User: An arginine on a helix of my target lies against two tyrosines of an antibody Fv. The target is the stress-response A/B barrel domain-containing protein from Leifsonia xyli subsp. xyli.

Target: MTIRHVVMLKLATEDPSERAEQVARIKAGIESLPAVVPEILSFEVGINALFSGENHDVVLIGDFADAEALQRYVDAPAHREIAGYIRTVVRGRSAVDFEL

Starting Fv: VH: EVQLQESGPSLVKPSQTLSLTCSVTGDSKGYYDASWIRKFPGNKLEYMGYIYDERDIFYHPSLKSRISITRDTSKNQYYLQLNSVTTEDTATYYCASPAESVWGAGTTVTVSS VL: DIVLTQSPATLSVTPGDSVSLSCRASQSVSKDLHWYQQKSHESPRLLIKYGTKRESGIPSRFSGSGSGTDFTLSINSVETEDFGMYFCQQNKGEPATFGGGTKLEIK

Co-folded model of the target and the binder:
Amino acid sequence: MTIRHVVMLKLATEDPSERAEQVARIKAGIESLPAVVPEILSFEVGINALFSGENHDVVLIGDFADAEALQRYVDAPAHREIAGYIRTVVRGRSAVDFEL
Amino acid sequence: EVQLQESGPSLVKPSQTLSLTCSVTGDSKGYYDASWIRKFPGNKLEYMGYIYDERDIFYHPSLKSRISITRDTSKNQYYLQLNSVTTEDTATYYCASPAESVWGAGTTVTVSS
Amino acid sequence: DIVLTQSPATLSVTPGDSVSLSCRASQSVSKDLHWYQQKSHESPRLLIKYGTKRESGIPSRFSGSGSGTDFTLSINSVETEDFGMYFCQQNKGEPATFGGGTKLEIK
């Protein structure tokens, strides 16, 4: 019952310089998680390349063994640190969690 | 423009439960995050907690045993519940959205017999 | 908890003076420190985010500097509308914490 966790983020800023900086920090923070959060079976981060302003800015895609593993990832200290930053810069979040 | 408004009782008796509502109005783009902050007499600010969604909730450790933060997305409302209050819980309570840099006007709650 | 110590507790100045407000963190918060202004009977207003970045609509006389543990909010040529409370806030560690505040008042 592998769970695929898909999250899309829309930044609050409309300044291109701030967006680039914030996206870079989000990507680096998310990409650091697999090394310290064993619940992450796979993790991919995409940066929006087209239709800026309309599309979301970042997508993450991760696989977890089950819903309990996903919850442990959510509660992990390393995740909470980058999630704390994300909450200060993101105005929109969409997510789908589905079984593979 | 997003606006936040706190509502609830201005007076609560000791040992009772304090319940506050944060209503979100204006051009809401799916706000999914609400923080609660309180300001004590003497101007000390305390970050009480947040709800990001039902799976990502934080409570200040000193409040963990008696605080609950919930939401109703159909009403664009967020709720704070603080159980077993004492006079030390007298404060001005704010809800806030960090990403939109918006705070509510605040609501003052006095805990007194 | 990360303790933020603000100094001085009170600053009495004449409009036109330039001032600096200090915030010291008990451990490094990197650049995750923010400055708020709060006037009587108003909600806090974000002035400076991430140590140095002025929020949109904030007058250029406000500036922030520092990283790690030592941060400064500077107000160049204080105006009468600037009197009130100033708080620093960090969100590097959980819980987020606030400093004790500096009151800026007219001499």

Advisor: That is R87, beside H:Y50 and H:Y52 of CDR-H2. H: and L: mark the heavy and light chains, target residues have no prefix, and numbering is sequential along each chain. All structures and outcomes here come from predicting complexes and comparing their interfaces, not from measurement. The best design so far serves as the template.

User: In CDR-H2, H:R55 grazes Q71 and V74, and H:I57 has no stable contact. What happens to binding with H:R55S/H:I57Q?

Advisor: It is predicted to stay level, so the template stands. H:S55 grazes the same residues, and H:Q57 gains a backbone hydrogen bond to R80. The long arginine side chain seems to add little here.

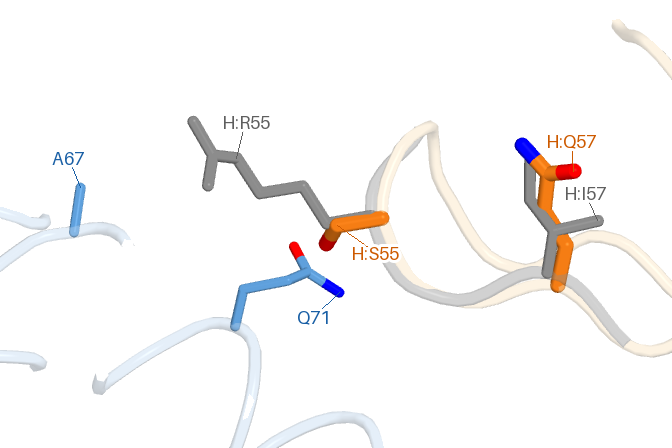
H:R55S/H:I57Q near A67 and Q71, with old side chains gray, new ones orange and target residues blue. The close-ups each come from a single predicted structure, whose polar contacts are dashed; only those that persist from model to model count as bonds in the text.

User: H:Y32 in CDR-H1 rests against R91, and H:Y50 against R87. Should I expect H:Y32E/H:Y50Q to boost binding?

Advisor: No, expect a decline. H:Q50 still meets R87, but H:E32 only skims R91 through R93, and H:P98 leaves T88. Glutamine may support the flat end of an arginine less well than a ring does, though neither substitution is isolated.

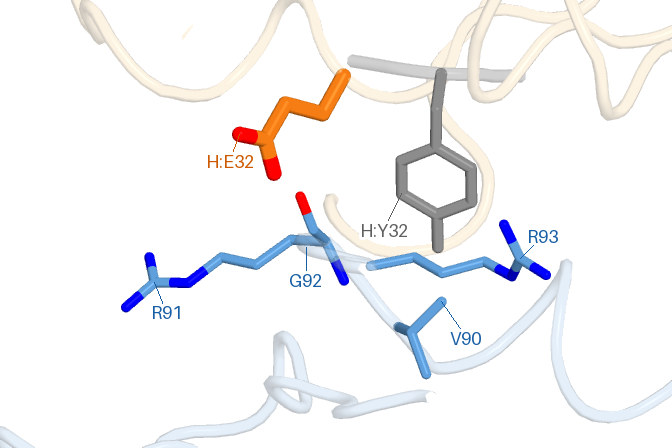
H:Y32E beside V90, R91, G92 and R93.

User: H:Y52 shares R87 with H:Y50 and also contacts R93. Is the H:Y50Q/H:Y52Q mutant going to bind worse?

Advisor: Yes, worse in the prediction. The glutamines hydrogen-bond to the backbone of R87 and V90, and the Fv shifts. H:K29 gains a salt bridge to E14, but H:P98 and L:Y50 lose their T88 contacts. The new polar bonds apparently do not make up for the disturbed fit.

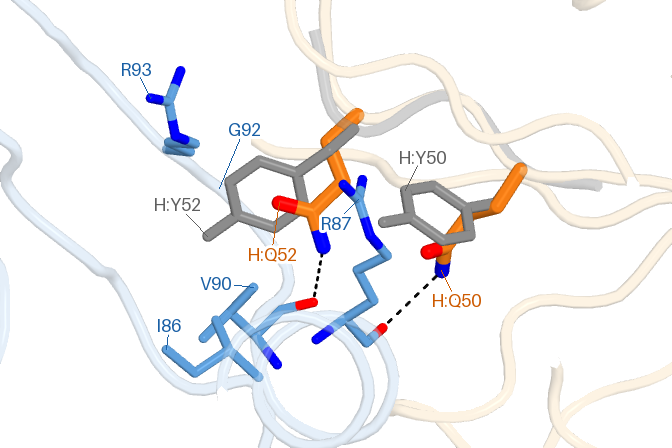
H:Y50Q/H:Y52Q near R87, V90 and R93, with the old binder laid onto the new pose.

User: L:D32 in CDR-L1 forms a salt bridge with R25, and L:E94 in CDR-L3 with R80. Gain, loss or no change from L:D32Q/L:E94D?

Advisor: A large predicted loss, and the Fv can no longer be placed reliably. One acid is neutralized and the other shortened, which plausibly weakens both bridges.

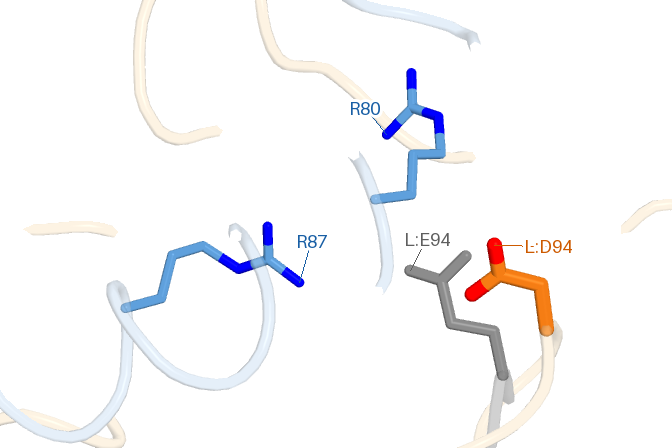
L:E94D with R80 and R87.

User: H:Y52 lies against R87 and R93, while H:A99 in CDR-H3 brushes A12 and R87 through R91. Give me a call on H:Y52D/H:A99S: keep, cut or indifferent?

Advisor: Cut; modelled binding worsens. H:D52 forms a salt bridge with R87 in place of the tyrosine's packing, and H:S99 only brushes R87 and V90. An added charge pair may not repay the cost of stripping water from two polar groups.

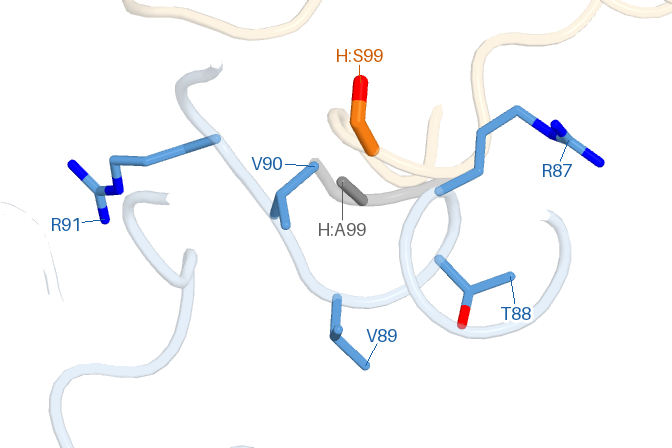
H:A99S beside the stretch from R87 to R91.

User: H:Y32 leans on R91, and L:N91 in CDR-L3 lightly touches G84 and T88. Does H:Y32L/L:N91T outperform the template?

Advisor: No, they are predicted to perform alike. Neither new residue holds a contact, which suggests that the tyrosine's packing against R91 is dispensable.

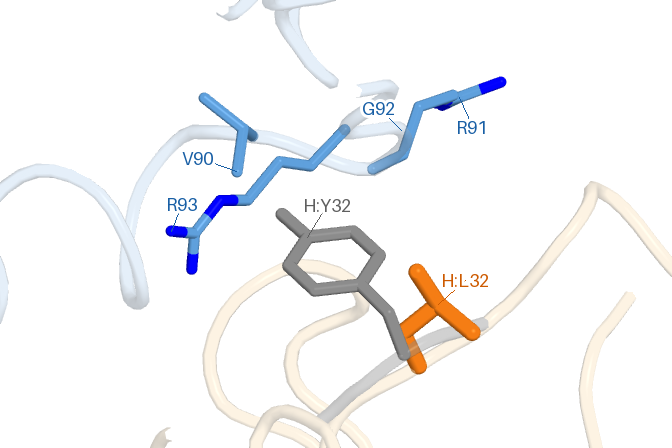
H:Y32L near V90, R91 and R93.

User: Next to H:Y32 and its R91 contact, H:D33 just reaches R87. What happens with H:Y32S/H:D33E?

Advisor: Computed binding stays level. The longer H:E33 packs against R87 and forms a salt bridge, while H:S32 only grazes R91. A gain may offset a loss, or both may matter little.

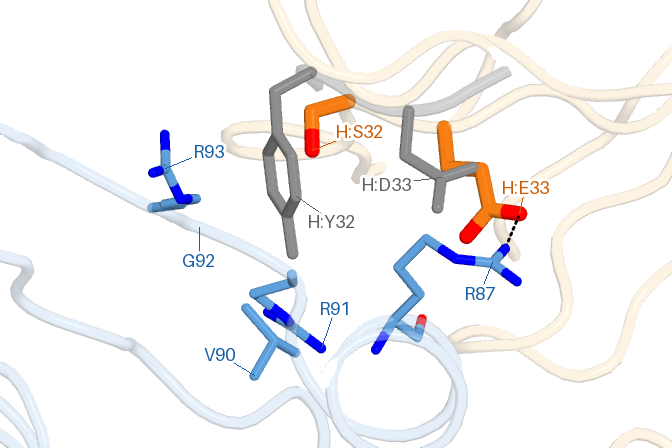
H:Y32S/H:D33E with R87, R91 and R93.

User: H:Y52 sits against R87 and R93, and H:F58, further along CDR-H2, skims R80. Should I expect a boost from H:Y52W/H:F58W?

Advisor: No, expect no change, so the starting Fv remains the template. H:W52 spreads over I86, R87, V90 and R93, and H:W58 settles against R80. Covering more surface does not seem to be enough in itself at these positions.

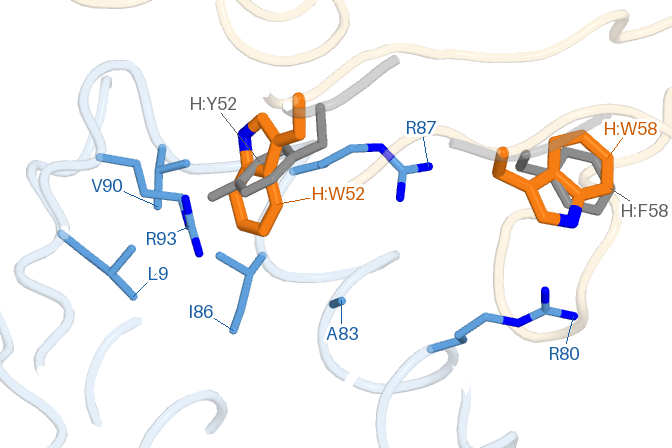
H:Y52W/H:F58W with R80, I86, R87, V90 and R93.

User: Is H:Y52I/L:G93K going to bind worse? The tyrosine contacts R87 and R93, and the glycine, in CDR-L3, has no regular partner.

Advisor: No, it is predicted to bind better, and this mutant becomes the template. H:I52 only skims R87, and L:K93 makes no lasting contact. H:A99 replaces H:P98 against T88, H:E100 switches its salt bridge from R91 to R87, L:K49 loses E18, and L:K92 nears the like-charged R25. These mixed changes do not clearly explain the gain.

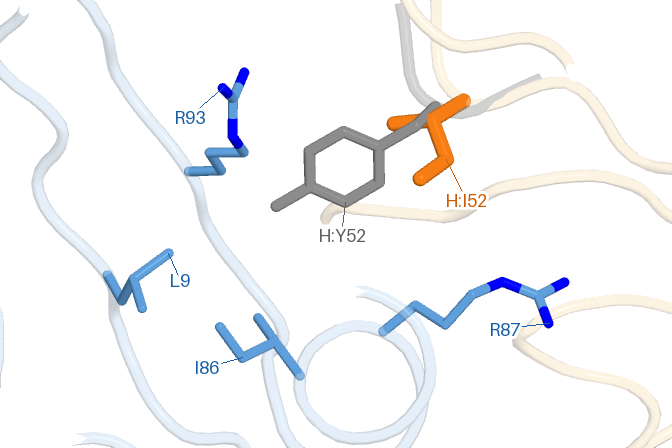
H:Y52I near L9, I86, R87 and R93.

User: In CDR-L3, L:K92 lies along E81 and L:E94 along R80, each forming a salt bridge. Gain, loss or no change from L:K92Y/L:E94Q?

Advisor: A large loss in modelled binding, with no dependable placement of the Fv. Any relief from taking the lysine's charge away from R25 is probably outweighed by giving up two neighboring charge pairs on one helix.

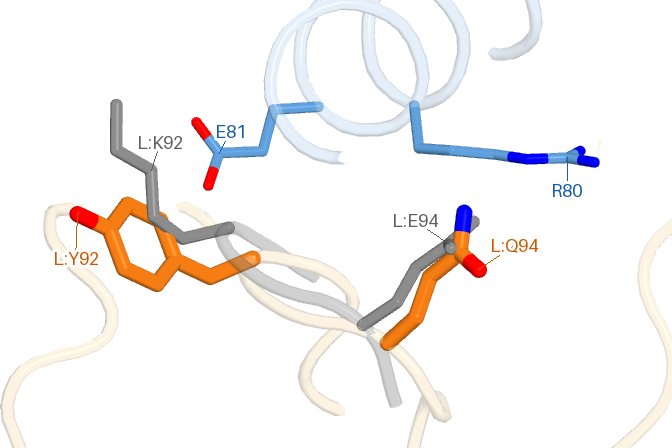
L:K92Y/L:E94Q with R80 and E81.

User: In this template, neither H:Y32 nor L:A96 in CDR-L3 keeps a contact with the target. What is your call on H:Y32E/L:A96P: keep, cut or indifferent?

Advisor: Keep; predicted binding improves, making this the template. H:E32 rests against R93, while L:P96 stays off the target. An acid may suit this arginine-rich strand, and proline may stiffen its loop, but the two effects cannot be separated. The result also hints that H:Y50Q was the costly half of H:Y32E/H:Y50Q, although the template differs.

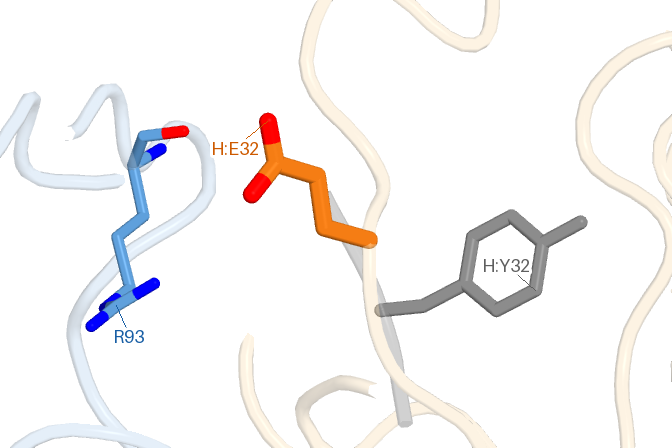
H:Y32E beside R93.

User: H:D56 in CDR-H2 now touches V74 and forms a salt bridge with R80, the partner of L:E94. Does H:D56S/L:E94W outperform the template?

Advisor: No, it is expected to underperform. H:S56 only grazes V74. L:W94 and H:F58 lie against R80, and H:Y31 meets R91, but H:S35 loses its hydrogen bond to R87 and L:K92 its packing with E81. R80 has lost both acidic partners, and aromatic rings appear to be a poor replacement.

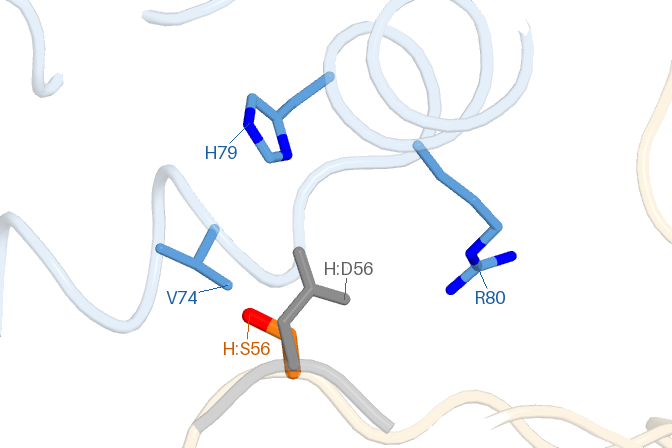
H:D56S near V74, H79 and R80.

User: H:D53 in CDR-H2 has a salt bridge to R93, and H:F58 brushes R80. What happens to binding with H:D53S/H:F58M?

Advisor: It is predicted to improve, and this mutant takes over as the template. Neither new residue holds a contact. H:Y31 also loses a backbone hydrogen bond with R91, and H:R55 a salt bridge with D97. The contacts do not account for the gain, but the bridge to R93 seems unnecessary here.

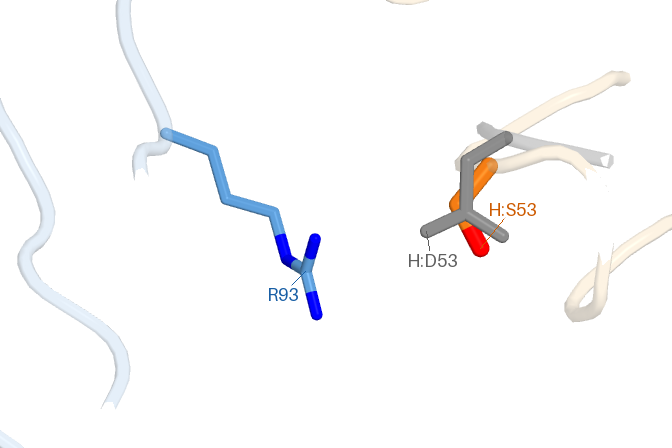
H:D53S beside R93.

User: H:P98 in CDR-H3 nestles against R87 and T88, and L:E94 still pairs with R80. Should I expect H:P98R/L:E94S to boost binding?

Advisor: No, expect a decline. Neither new side chain stays on the target. H:I57 and H:M58 pick up R80 and H:A99 trades V89 for R87, while H:D33 loses its packing and H:S35 its hydrogen bond there. A bulky positive residue probably fits badly beside R87, and the missing bridge to R80 may contribute too.

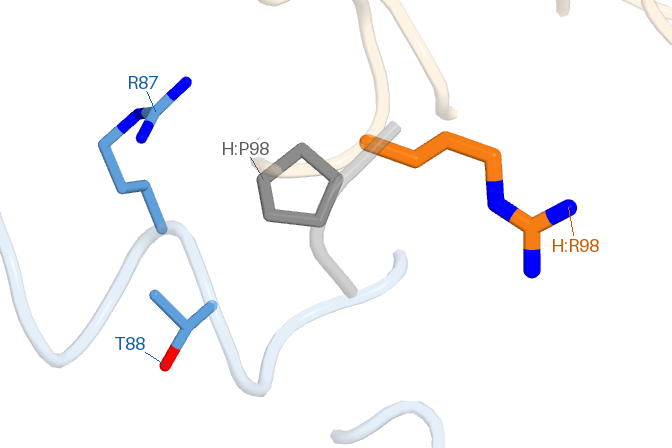
H:P98R with R87 and T88.

User: H:K29 in CDR-H1 grazes R91 and G92, and H:D56 rests on V74. Is H:K29Q/H:D56K going to bind worse?

Advisor: Yes, computed binding is worse. H:Q29 still grazes R91, H:K56 still rests on V74, and H:I52 gains R93, so the contacts say little about why. Reversing the charge at a position near R80 is a plausible cause.

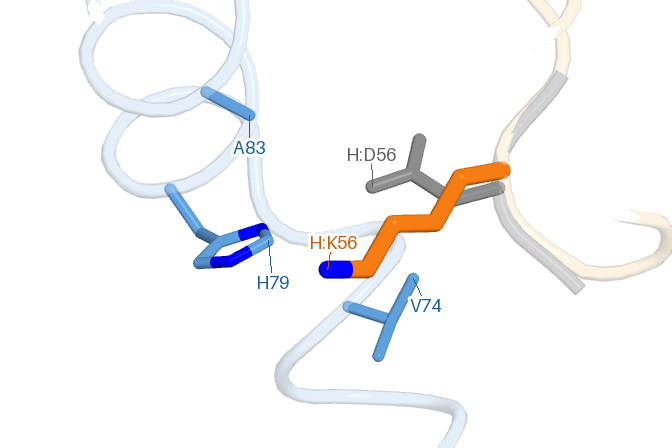
H:D56K near V74, H79 and A83.

User: H:K29 lightly touches R91 and G92, and H:Y31 in the same loop just reaches R91. Gain, loss or no change from H:K29R/H:Y31G?

Advisor: No change is predicted, so the template stays. H:R29 brushes R91, and H:G31 forms a hydrogen bond with it, backbone to backbone. H:A99 and H:E100 gain contacts with R87 as H:S35 loses one, H:A99 leaves V89, and L:Y50 replaces H:P98 against T88. These exchanges may roughly cancel.

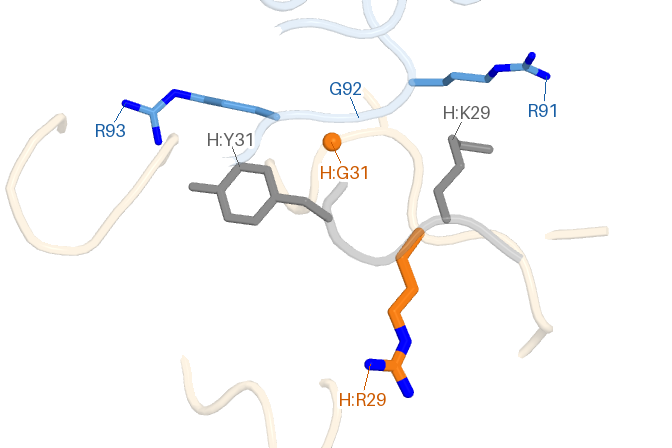
H:K29R/H:Y31G beside R91, G92 and R93.

User: Which design comes out best overall?

Advisor: The one carrying H:Y32E/H:Y52I/H:D53S/H:F58M/L:G93K/L:A96P. It is predicted to bind far better than the starting Fv, with a confidently modelled interface.

Final Fv: VH: EVQLQESGPSLVKPSQTLSLTCSVTGDSKGYEDASWIRKFPGNKLEYMGYIISERDIMYHPSLKSRISITRDTSKNQYYLQLNSVTTEDTATYYCASPAESVWGAGTTVTVSS VL: DIVLTQSPATLSVTPGDSVSLSCRASQSVSKDLHWYQQKSHESPRLLIKYGTKRESGIPSRFSGSGSGTDFTLSINSVETEDFGMYFCQQNKKEPPTFGGGTKLEIK

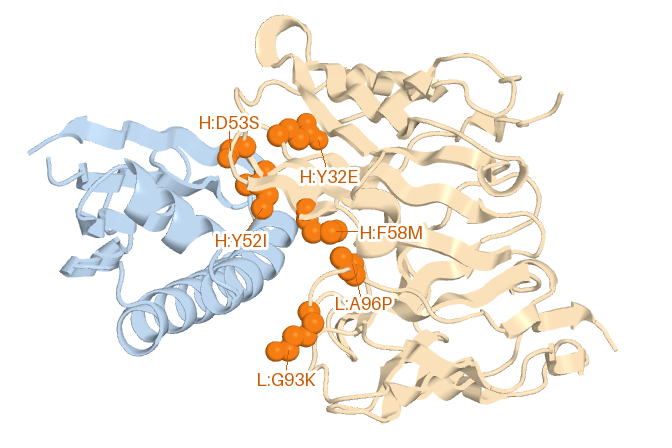
The whole final complex, with the target pale blue, the binder pale orange and the side chains that differ from the start as orange spheres.

User: What does this target want from a binder?

Advisor: The predictions favor matched charges along its helices: L:E94 against R80, L:K92 against E81 and L:D32 against R25. Every mutant that replaces L:E94 fares worse, though always alongside another substitution, and the largest losses come when L:D32 or L:K92 goes too. L:K49 and L:K53 add bridges to E18 and E21, and L:Y50 meets Y85 and T88, but no mutant tests those three.

The heavy chain surrounds R87 with an acid at H:D33, hydrogen bonds from H:S35 and H:Y47, and packing from H:Y50, H:I52 and H:P98. Beside them, the small H:A99 fits against V89 and V90, and H:E100 pairs with R91. The predictions lean toward keeping the ring of H:Y50 and a hydrophobic side chain at heavy position 52, while heavy position 32 tolerates varied residues.

They disfavor mutants that put glutamine or aspartate at heavy position 52, place a positive charge at heavy position 56 or 98, or remove the acids around R80. Extra contacts alone do not reliably improve predicted binding, and because the substitutions come in pairs, each single-position preference remains an inference.